Target, photosystem I assembly protein Ycf3 from Thermosynechococcus vestitus: MPRSQRNDNFIDKTFTVMADLILKVLPTSSQSKTAFAYYRDGMSAQADGEYAEALENYQAALELEEDPTDRSYILYNIGLIHASNGEHEKALEYYHQALELNPRMPQALNNIAVIYHYLGTQAEEQQRLEEAEQFFDRAADYWKRAIQLAPNNYIEAQNWLKTTGRSNIDVYF

Starting minibinder, 88 residues: NDSDEDRETRRKARAEEGSEKLTKLLKRVLAYAQSTDDEDAIDDAIYVLEKLIRLLEDGIADDDVDDLSKEWASGRLEVVREVLALVQ

Here is the predicted structure of the unmutated complex.
């Protein structure tokens, strides 16, 4: 059963229609409009699970998009595709590039933390307990930053921080 | 494969991206409308803002639209209404 049968495409469709309408009334360059068209097509391809097509469109958007905040969202979405493909090192690279341009992106911080938590569990299963603790400490640091920016989100991460004794480490820094 | 929390987290991230990007674009509409002497451009901005309000209101009223999407649309509606009031 395809994921596109889910009934929550409303946000993506409404966002793109609204952005297209607004861009028509702003004195924007054709380059900016073309960058958004590639971004829109990348989002559509990603939603359909056509990851190669999504990446091609996102790369074309990055070549034309000059605004750092808009670039950060393109980079974040590329990171999502790599994470979906199990390419954790590439996903981390793109999430960090997004955060360099937009430091207040809790979703990127959360996804970095998820990757480090996964690496910690993998190391723990291999009996590399010191390495696992280092990964878990990194995951905790990124989750605390995401929670600071969006304190009503990431409930499972907040619970994990509490049950592993990591929620109060920052009190003395 | 994906947990319910993972899917919900991605949907919330999409909502936050849309909120930030639309708010930025709407602020640019306001700045342009307040700086231009072109009355046709101001009228075009008002027309588009009113169209955005209808689009969001239709989504909020649609029983097939889920609660996260309605909450998102309501937040966007507040911003569009605020900009429209300042442009007029």
């Amino acid at each position: 059963m395809p994921r596109s049968q889910r009934n929550d495409n409303f946000i993506d469709k409404t966002f793109t229609v609204m952005a297209d309408l607004i861009l028509k009334v702003l004195p924007t360059s054709s380059q900016s409009k073309t960058a958004f068209a590639y971004y829109r097509d990348g989002m559509s391809a990603q939603a359909d699970g056509e990851y190669a097509e999504a990446l091609e469109n996102y790369q074309a958007a990055l070549e034309l998009e000059e605004d750092p905040t808009d670039r950060s969202y393109i980079l974040y979405n590329i990171g999502l595709i790599h994470a979906s493909n199990g390419e954790h090192e590439k996903a981390l690279e793109y999430y960090h590039q997004a955060l360099e341009l937009n430091p207040r992106m809790p979703q990127a911080l959360n996804n970095i933390a998820v990757i480090y938590h996964y690496l910690g569990t993998q190391a723990e299963e291999q009996q590399r307990l010191e390495e696992a603790e280092q990964f878990f400490d990194r995951a905790a640091d990124y989750w605390k930053r995401a929670i600071q920016l969006a304190p009503n989100n990431y409930i499972e991460a907040q619970n994990w921080l509490k049950t592993t004794g990591r929620s109060n480490i920052d009190v003395y820094f | 494969n994906d947990s319910d929390e993972d899917r919900e987290t991605r949907r919330k991230a999409r909502a936050e991206e849309g909120s930030e990007k639309l708010t930025k674009l709407l602020k640019r509409v306001l700045a342009y409308a307040q700086s231009t002497d072109d009355e046709d451009a101001i009228d075009d901005a008002i027309y588009v803002l009113e169209k955005l309000i209808r689009l969001l209101e239709d989504g909020i009223a649609d029983d097939d639209v889920d609660d996260l999407s309605k909450e998102w649309a309501s937040g966007r509606l507040e911003v569009v209404r605020e900009v429209l009031a300042l442009v007029q």

The site is a largely hydrophobic stretch from target Phe10 to Pro27, beside a more polar patch around target Tyr39, Asp70 and Tyr73. Binder helix 1 spans both, while helices 2 and 3 meet the hydrophobic stretch. All structures and binding effects here are computed, not measured. Substitutions are always in the binder, and each mutant is compared with the baseline, the best design so far.

## Mutant 1

Problem: Do glutamate 17 to methionine and lysine 21 to glutamine leave binding intact?

Solution: No, they impair predicted binding. These helix 1 positions gain aromatic packing but lose a hydrogen bond to target Tyr39 and a salt bridge to target Asp70. Gln21 hydrogen-bonds to that aspartate instead, perhaps insufficient compensation.

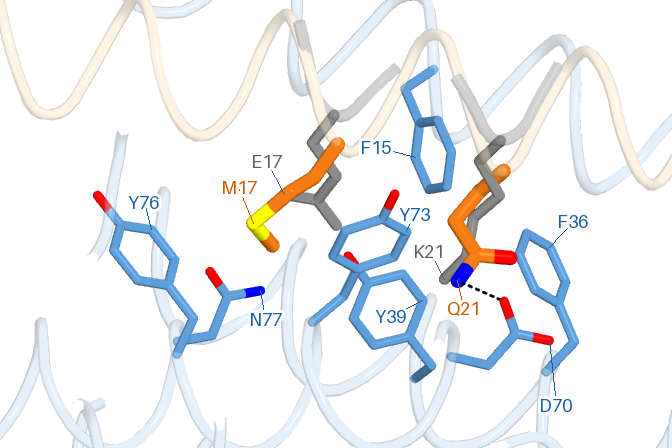
Substitutions to Met17 and Gln21 near target Tyr39, Asp70 and Tyr73, with old side chains gray, new ones orange and target residues blue. Dashes in these pictures mark polar contacts in a single prediction; a bond that most other predictions lack is treated as absent in the text.

## Mutant 2

Problem: After glutamate 17 to methionine and leucine 52 to valine, does binding go down?

Solution: No, it is predicted to stay level. Met17 adds packing against target Tyr76 and Met105, while the shorter Val52 on helix 2 loses target Leu21 and Ile22. The changes may cancel.

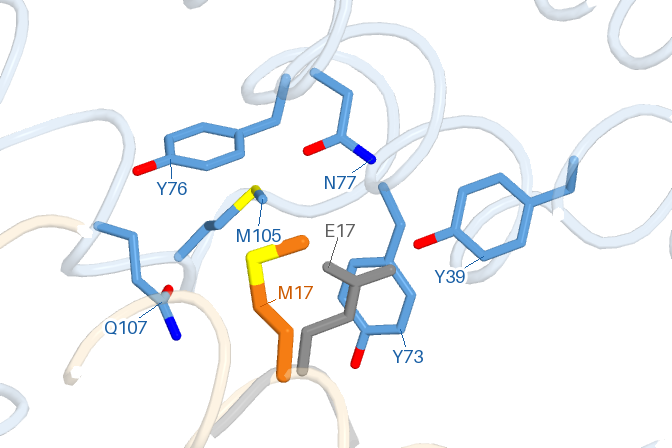
Glutamate 17 to methionine near target Tyr73, Tyr76 and Met105.

## Mutant 3

Problem: Is lysine 21 to proline with leucine 56 to histidine affinity-enhancing, affinity-reducing or neutral?

Solution: Strongly affinity-reducing, by prediction. No reliable bound structure emerges. Proline plausibly disrupts helix 1, and polar histidine may suit target Met18 less than leucine does.

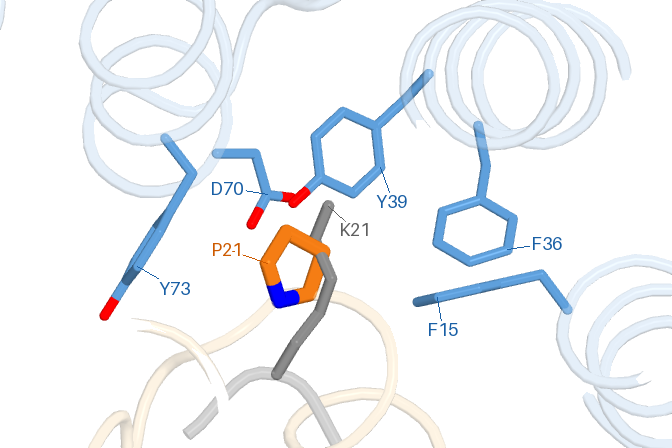
Lysine 21 to proline, with target Phe15 and Asp70.

## Mutant 4

Problem: Does binding survive glycine 18 to histidine and lysine 21 to glutamine?

Solution: Yes, and predicted binding improves, making this the baseline. Where glycine only grazes target Phe15, His18 nestles against target Ile11, Phe15 and Met43 and hydrogen-bonds to target Asp12. Gln21 trades the salt bridge for a hydrogen bond to target Tyr39. Filling the space beside glycine probably helps, though neither substitution is tested alone.

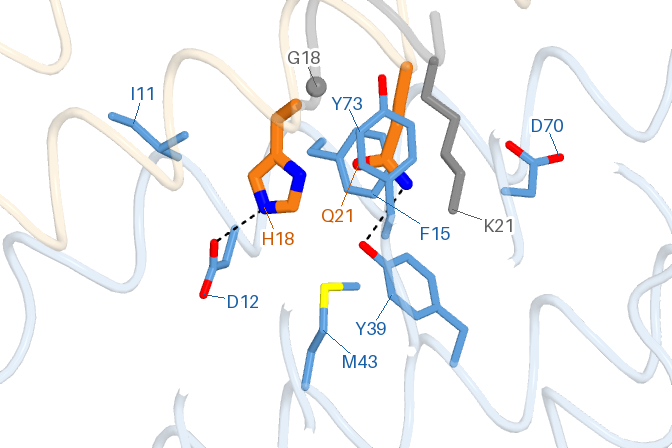
Substitutions to His18 and Gln21 near target Asp12, Phe15 and Tyr39.

## Mutant 5

Problem: Does binding fall with arginine 28 to glutamine and alanine 45 to valine?

Solution: No, computed binding holds steady. Gln28 keeps arginine's contact with target Leu26, and the larger Val45 meets target Val25 more fully, without evident benefit.

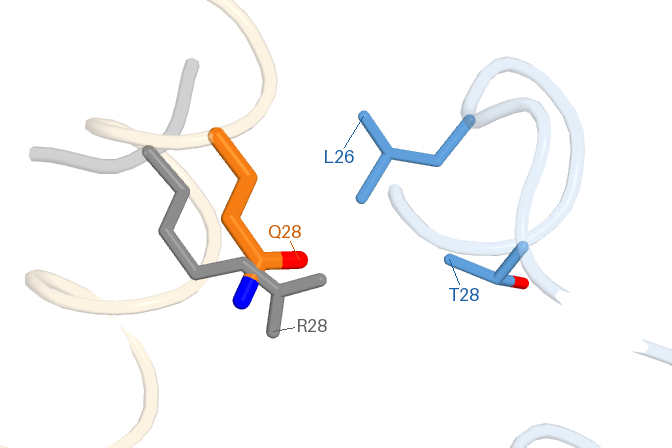
Arginine 28 to glutamine near target Leu26 and Thr28.

## Mutant 6

Problem: How would you classify glutamate 16 to tyrosine with glutamate 20 to isoleucine?

Solution: Neutral for predicted affinity. Tyr16 only brushes the target, as glutamate does. Ile20 gives up a hydrogen bond to target Tyr73, suggesting that bond is dispensable.

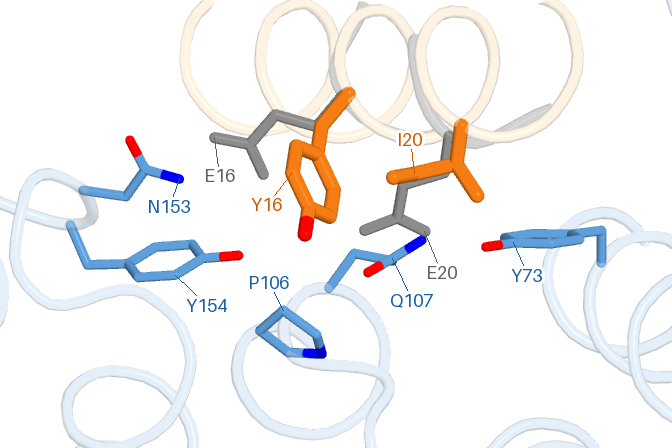
Substitutions to Tyr16 and Ile20 near target Tyr73 and Gln107.

## Mutant 7

Problem: Do glutamate 17 to tryptophan and glutamine 21 to lysine preserve binding?

Solution: Yes, modelled binding is essentially untouched. Trp17 spreads across target Phe15, Tyr39 and Tyr73, and Lys21 restores the salt bridge to target Asp70. However, binder His18 loses target Ile11 and Asp12, possibly offsetting those gains.

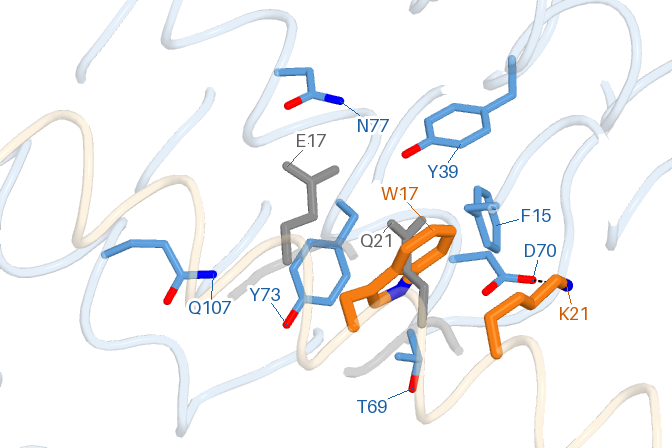
Substitutions to Trp17 and Lys21 near target Phe15, Asp70 and Tyr73.

## Mutant 8

Problem: After glutamate 20 to tryptophan and tryptophan 72 to isoleucine, does binding drop?

Solution: Yes, it is predicted to drop. On helix 3, Trp72 covers target Phe10, Ile11 and Thr14, whereas isoleucine reaches only Ile11. Losing that broad ring may outweigh Trp20's packing against target Thr69 and Tyr73.

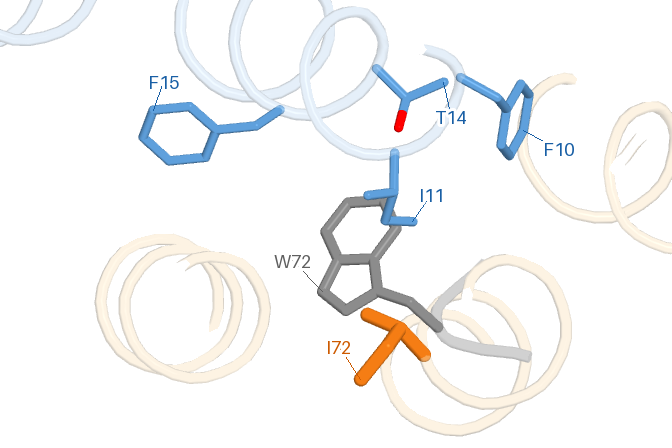
Tryptophan 72 to isoleucine near target Phe10, Ile11 and Thr14.

## Mutant 9

Problem: Is lysine 24 to arginine with tyrosine 32 to methionine enhancing, reducing or neutral?

Solution: Neutral, as computed. Arg24 retains the positive charge that pairs with target Asp67 and Asp70. Met32 keeps tyrosine's contact with target Pro27 and adds neighbouring Leu26.

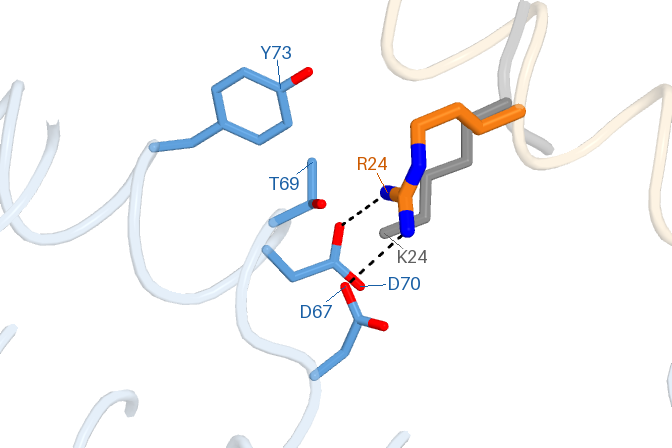
Lysine 24 to arginine near target Asp67 and Asp70.

## Mutant 10

Problem: Do histidine 18 to lysine and aspartate 66 to histidine leave binding intact?

Solution: Yes, predicted binding hardly moves. Lysine's long hydrocarbon stem seems to stand in for histidine against target Ile11 and Phe15, while hydrogen bonding shifts from target Asp12 to Tyr39. Binder loop position 66 exchanges target Asn7 for Ser4.

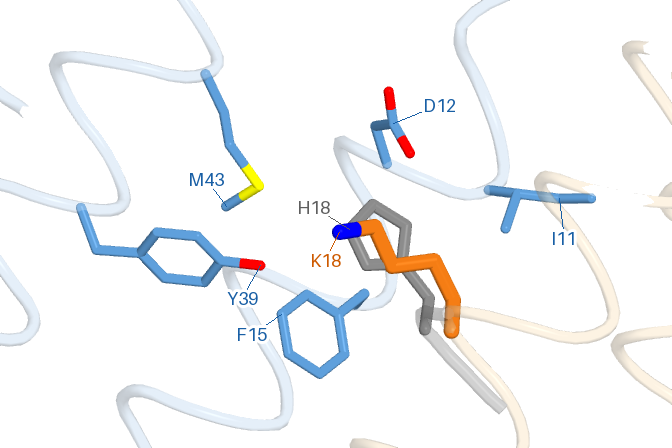
Histidine 18 to lysine near target Ile11, Phe15 and Tyr39.

## Mutant 11

Problem: Does binding weaken after glutamate 17 to tyrosine and leucine 55 to tyrosine?

Solution: Yes, it is expected to weaken. Position 17 switches its hydrogen bond from target Tyr39 to Asp70, and Tyr55 keeps leucine's partners, target Thr14 and Val17. Binder His18 loses target Ile11, so the bulkier rings may shift the fit, but the contacts give no clear cause.

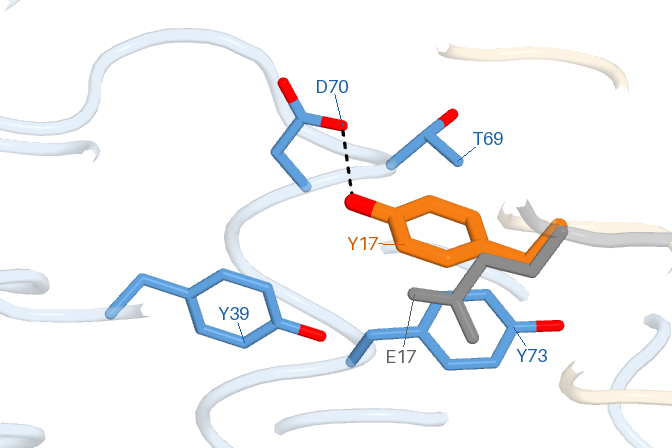
Glutamate 17 to tyrosine near target Asp70 and Tyr73, with the old binder laid onto the new pose.

## Mutant 12

Problem: Which way does affinity move with glutamate 16 to alanine and glutamate 17 to methionine, if at all?

Solution: Predicted affinity rises greatly, and this becomes the baseline. Ala16 sheds a marginal contact with target Asn153. Met17 gives up the hydrogen bond to target Tyr39 and lies against target Tyr73, Tyr76 and Gln107. Flexible, nonpolar methionine suits aromatic faces, yet mutants 1 and 2 contain it without improving. Any benefit apparently depends on its company, perhaps binder Ala16 or His18.

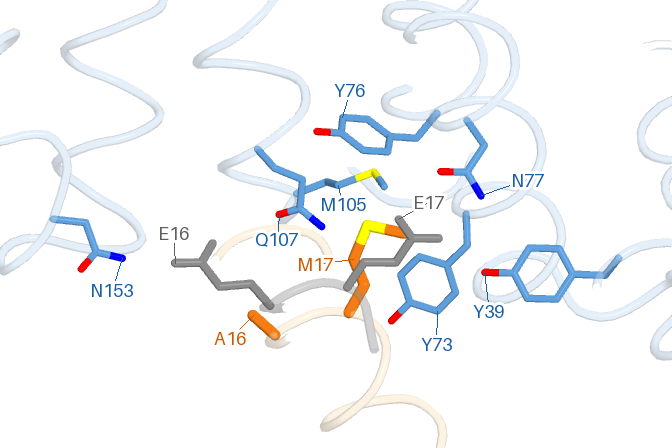
Substitutions to Ala16 and Met17 near target Tyr73, Tyr76 and Gln107.

## Mutant 13

Problem: Does binding withstand aspartate 6 to alanine and isoleucine 42 to threonine?

Solution: Yes, computed binding is about the same. Neither position makes lasting contact with the target, before or after.

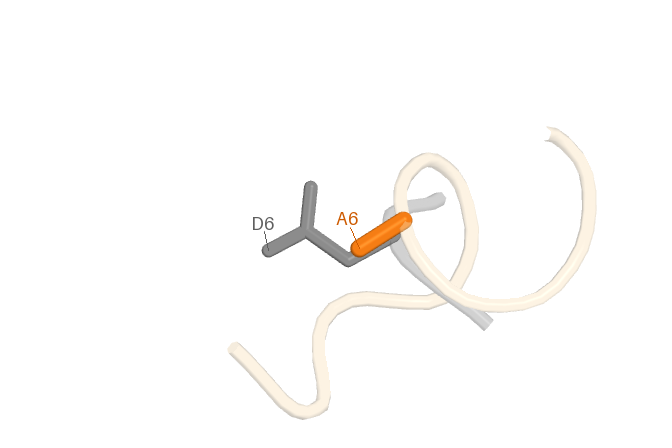
Aspartate 6 to alanine, with no target residue close enough to draw.

## Mutant 14

Problem: After glutamate 5 to arginine and serine 69 to isoleucine, does binding go down?

Solution: No, it stays level in the prediction. Arg5 replaces a like-charge encounter with a salt bridge to target Glu156, and Ile69 touches target Asn7 as well as Phe10 and Ile11. The contacts do not explain why these apparent gains bring nothing.

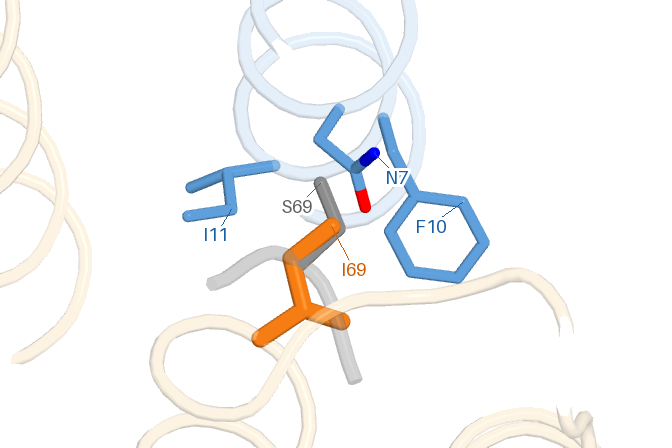
Serine 69 to isoleucine near target Asn7, Phe10 and Ile11.

## Mutant 15

Problem: Is methionine 17 to glutamate with histidine 18 to alanine enhancing, reducing or neutral?

Solution: It sharply reduces predicted affinity. Glu17 hydrogen-bonds to target Tyr39 and Asn77 but leaves target Tyr76 and Gln107. Ala18 keeps target Phe15 while losing Ile11 and Asp12. Together, these positions seem to need packing more than extra hydrogen bonds.

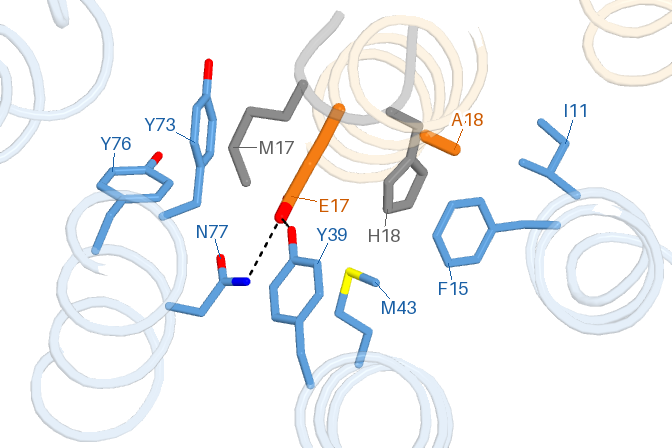
Substitutions to Glu17 and Ala18 near target Phe15, Tyr39 and Tyr76.

## Mutant 16

Problem: Do arginine 14 to glutamine and valine 29 to alanine leave binding intact?

Solution: Yes, and predicted binding improves slightly, so both are kept. Gln14 loses a salt bridge to target Asp12, and Ala29 only skims target Leu26, against which valine rests. These losses do not account for the gain.

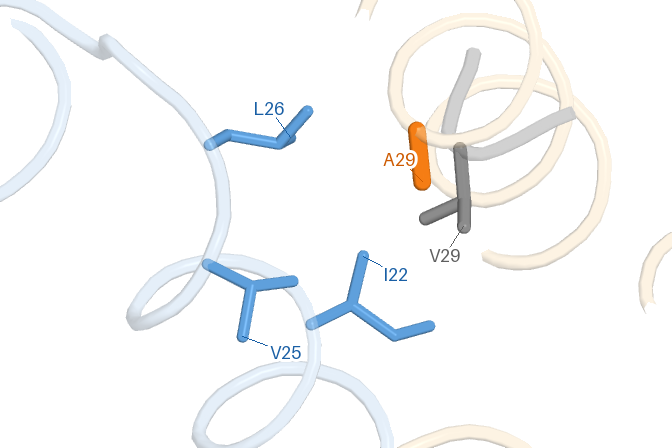
Valine 29 to alanine near target Ile22 and Leu26.

## What Ycf3 wants from a binder

The best design is mutant 16, predicted to bind far better than the start. It carries Gln14, Ala16, Met17, His18, Gln21 and Ala29.

Final sequence: NDSDEDRETRRKAQAAMHSEQLTKLLKRALAYAQSTDDEDAIDDAIYVLEKLIRLLEDGIADDDVDDLSKEWASGRLEVVREVLALVQ

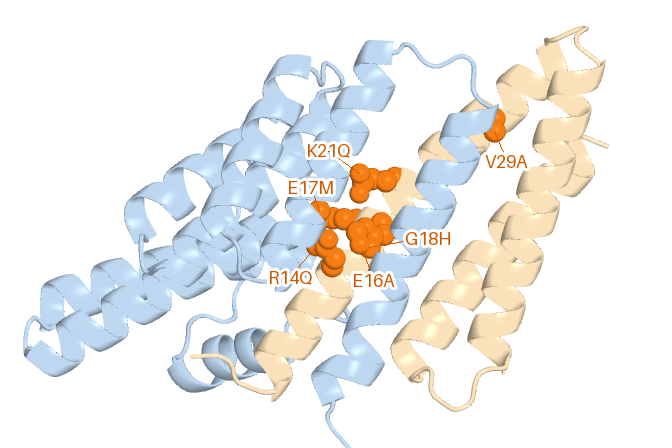
The final complex, with the target pale blue, the binder pale orange and substituted side chains as orange spheres.

The predictions favor a hydrophobic face, with binder Leu22, Leu25, Leu26, Val48, Leu52, Leu55 and Leu56 along target Thr14 to Val25, and the broad Trp72 over target Phe10 and Ile11. On helix 1, they favor Met17 against the target's tyrosines, accompanied by a small Ala16 and a side chain at 18 long enough to reach target Ile11 and Phe15, such as histidine or lysine. Binder position 21 accepts glutamine or lysine, and either lysine or arginine at 24 complements target Asp67 and Asp70.

Every mutant pairs two substitutions, so individual blame is uncertain. Still, the predictions argue against proline within helix 1, shrinking Trp72, tyrosines at both 17 and 55, and Glu17 beside a small residue at 18.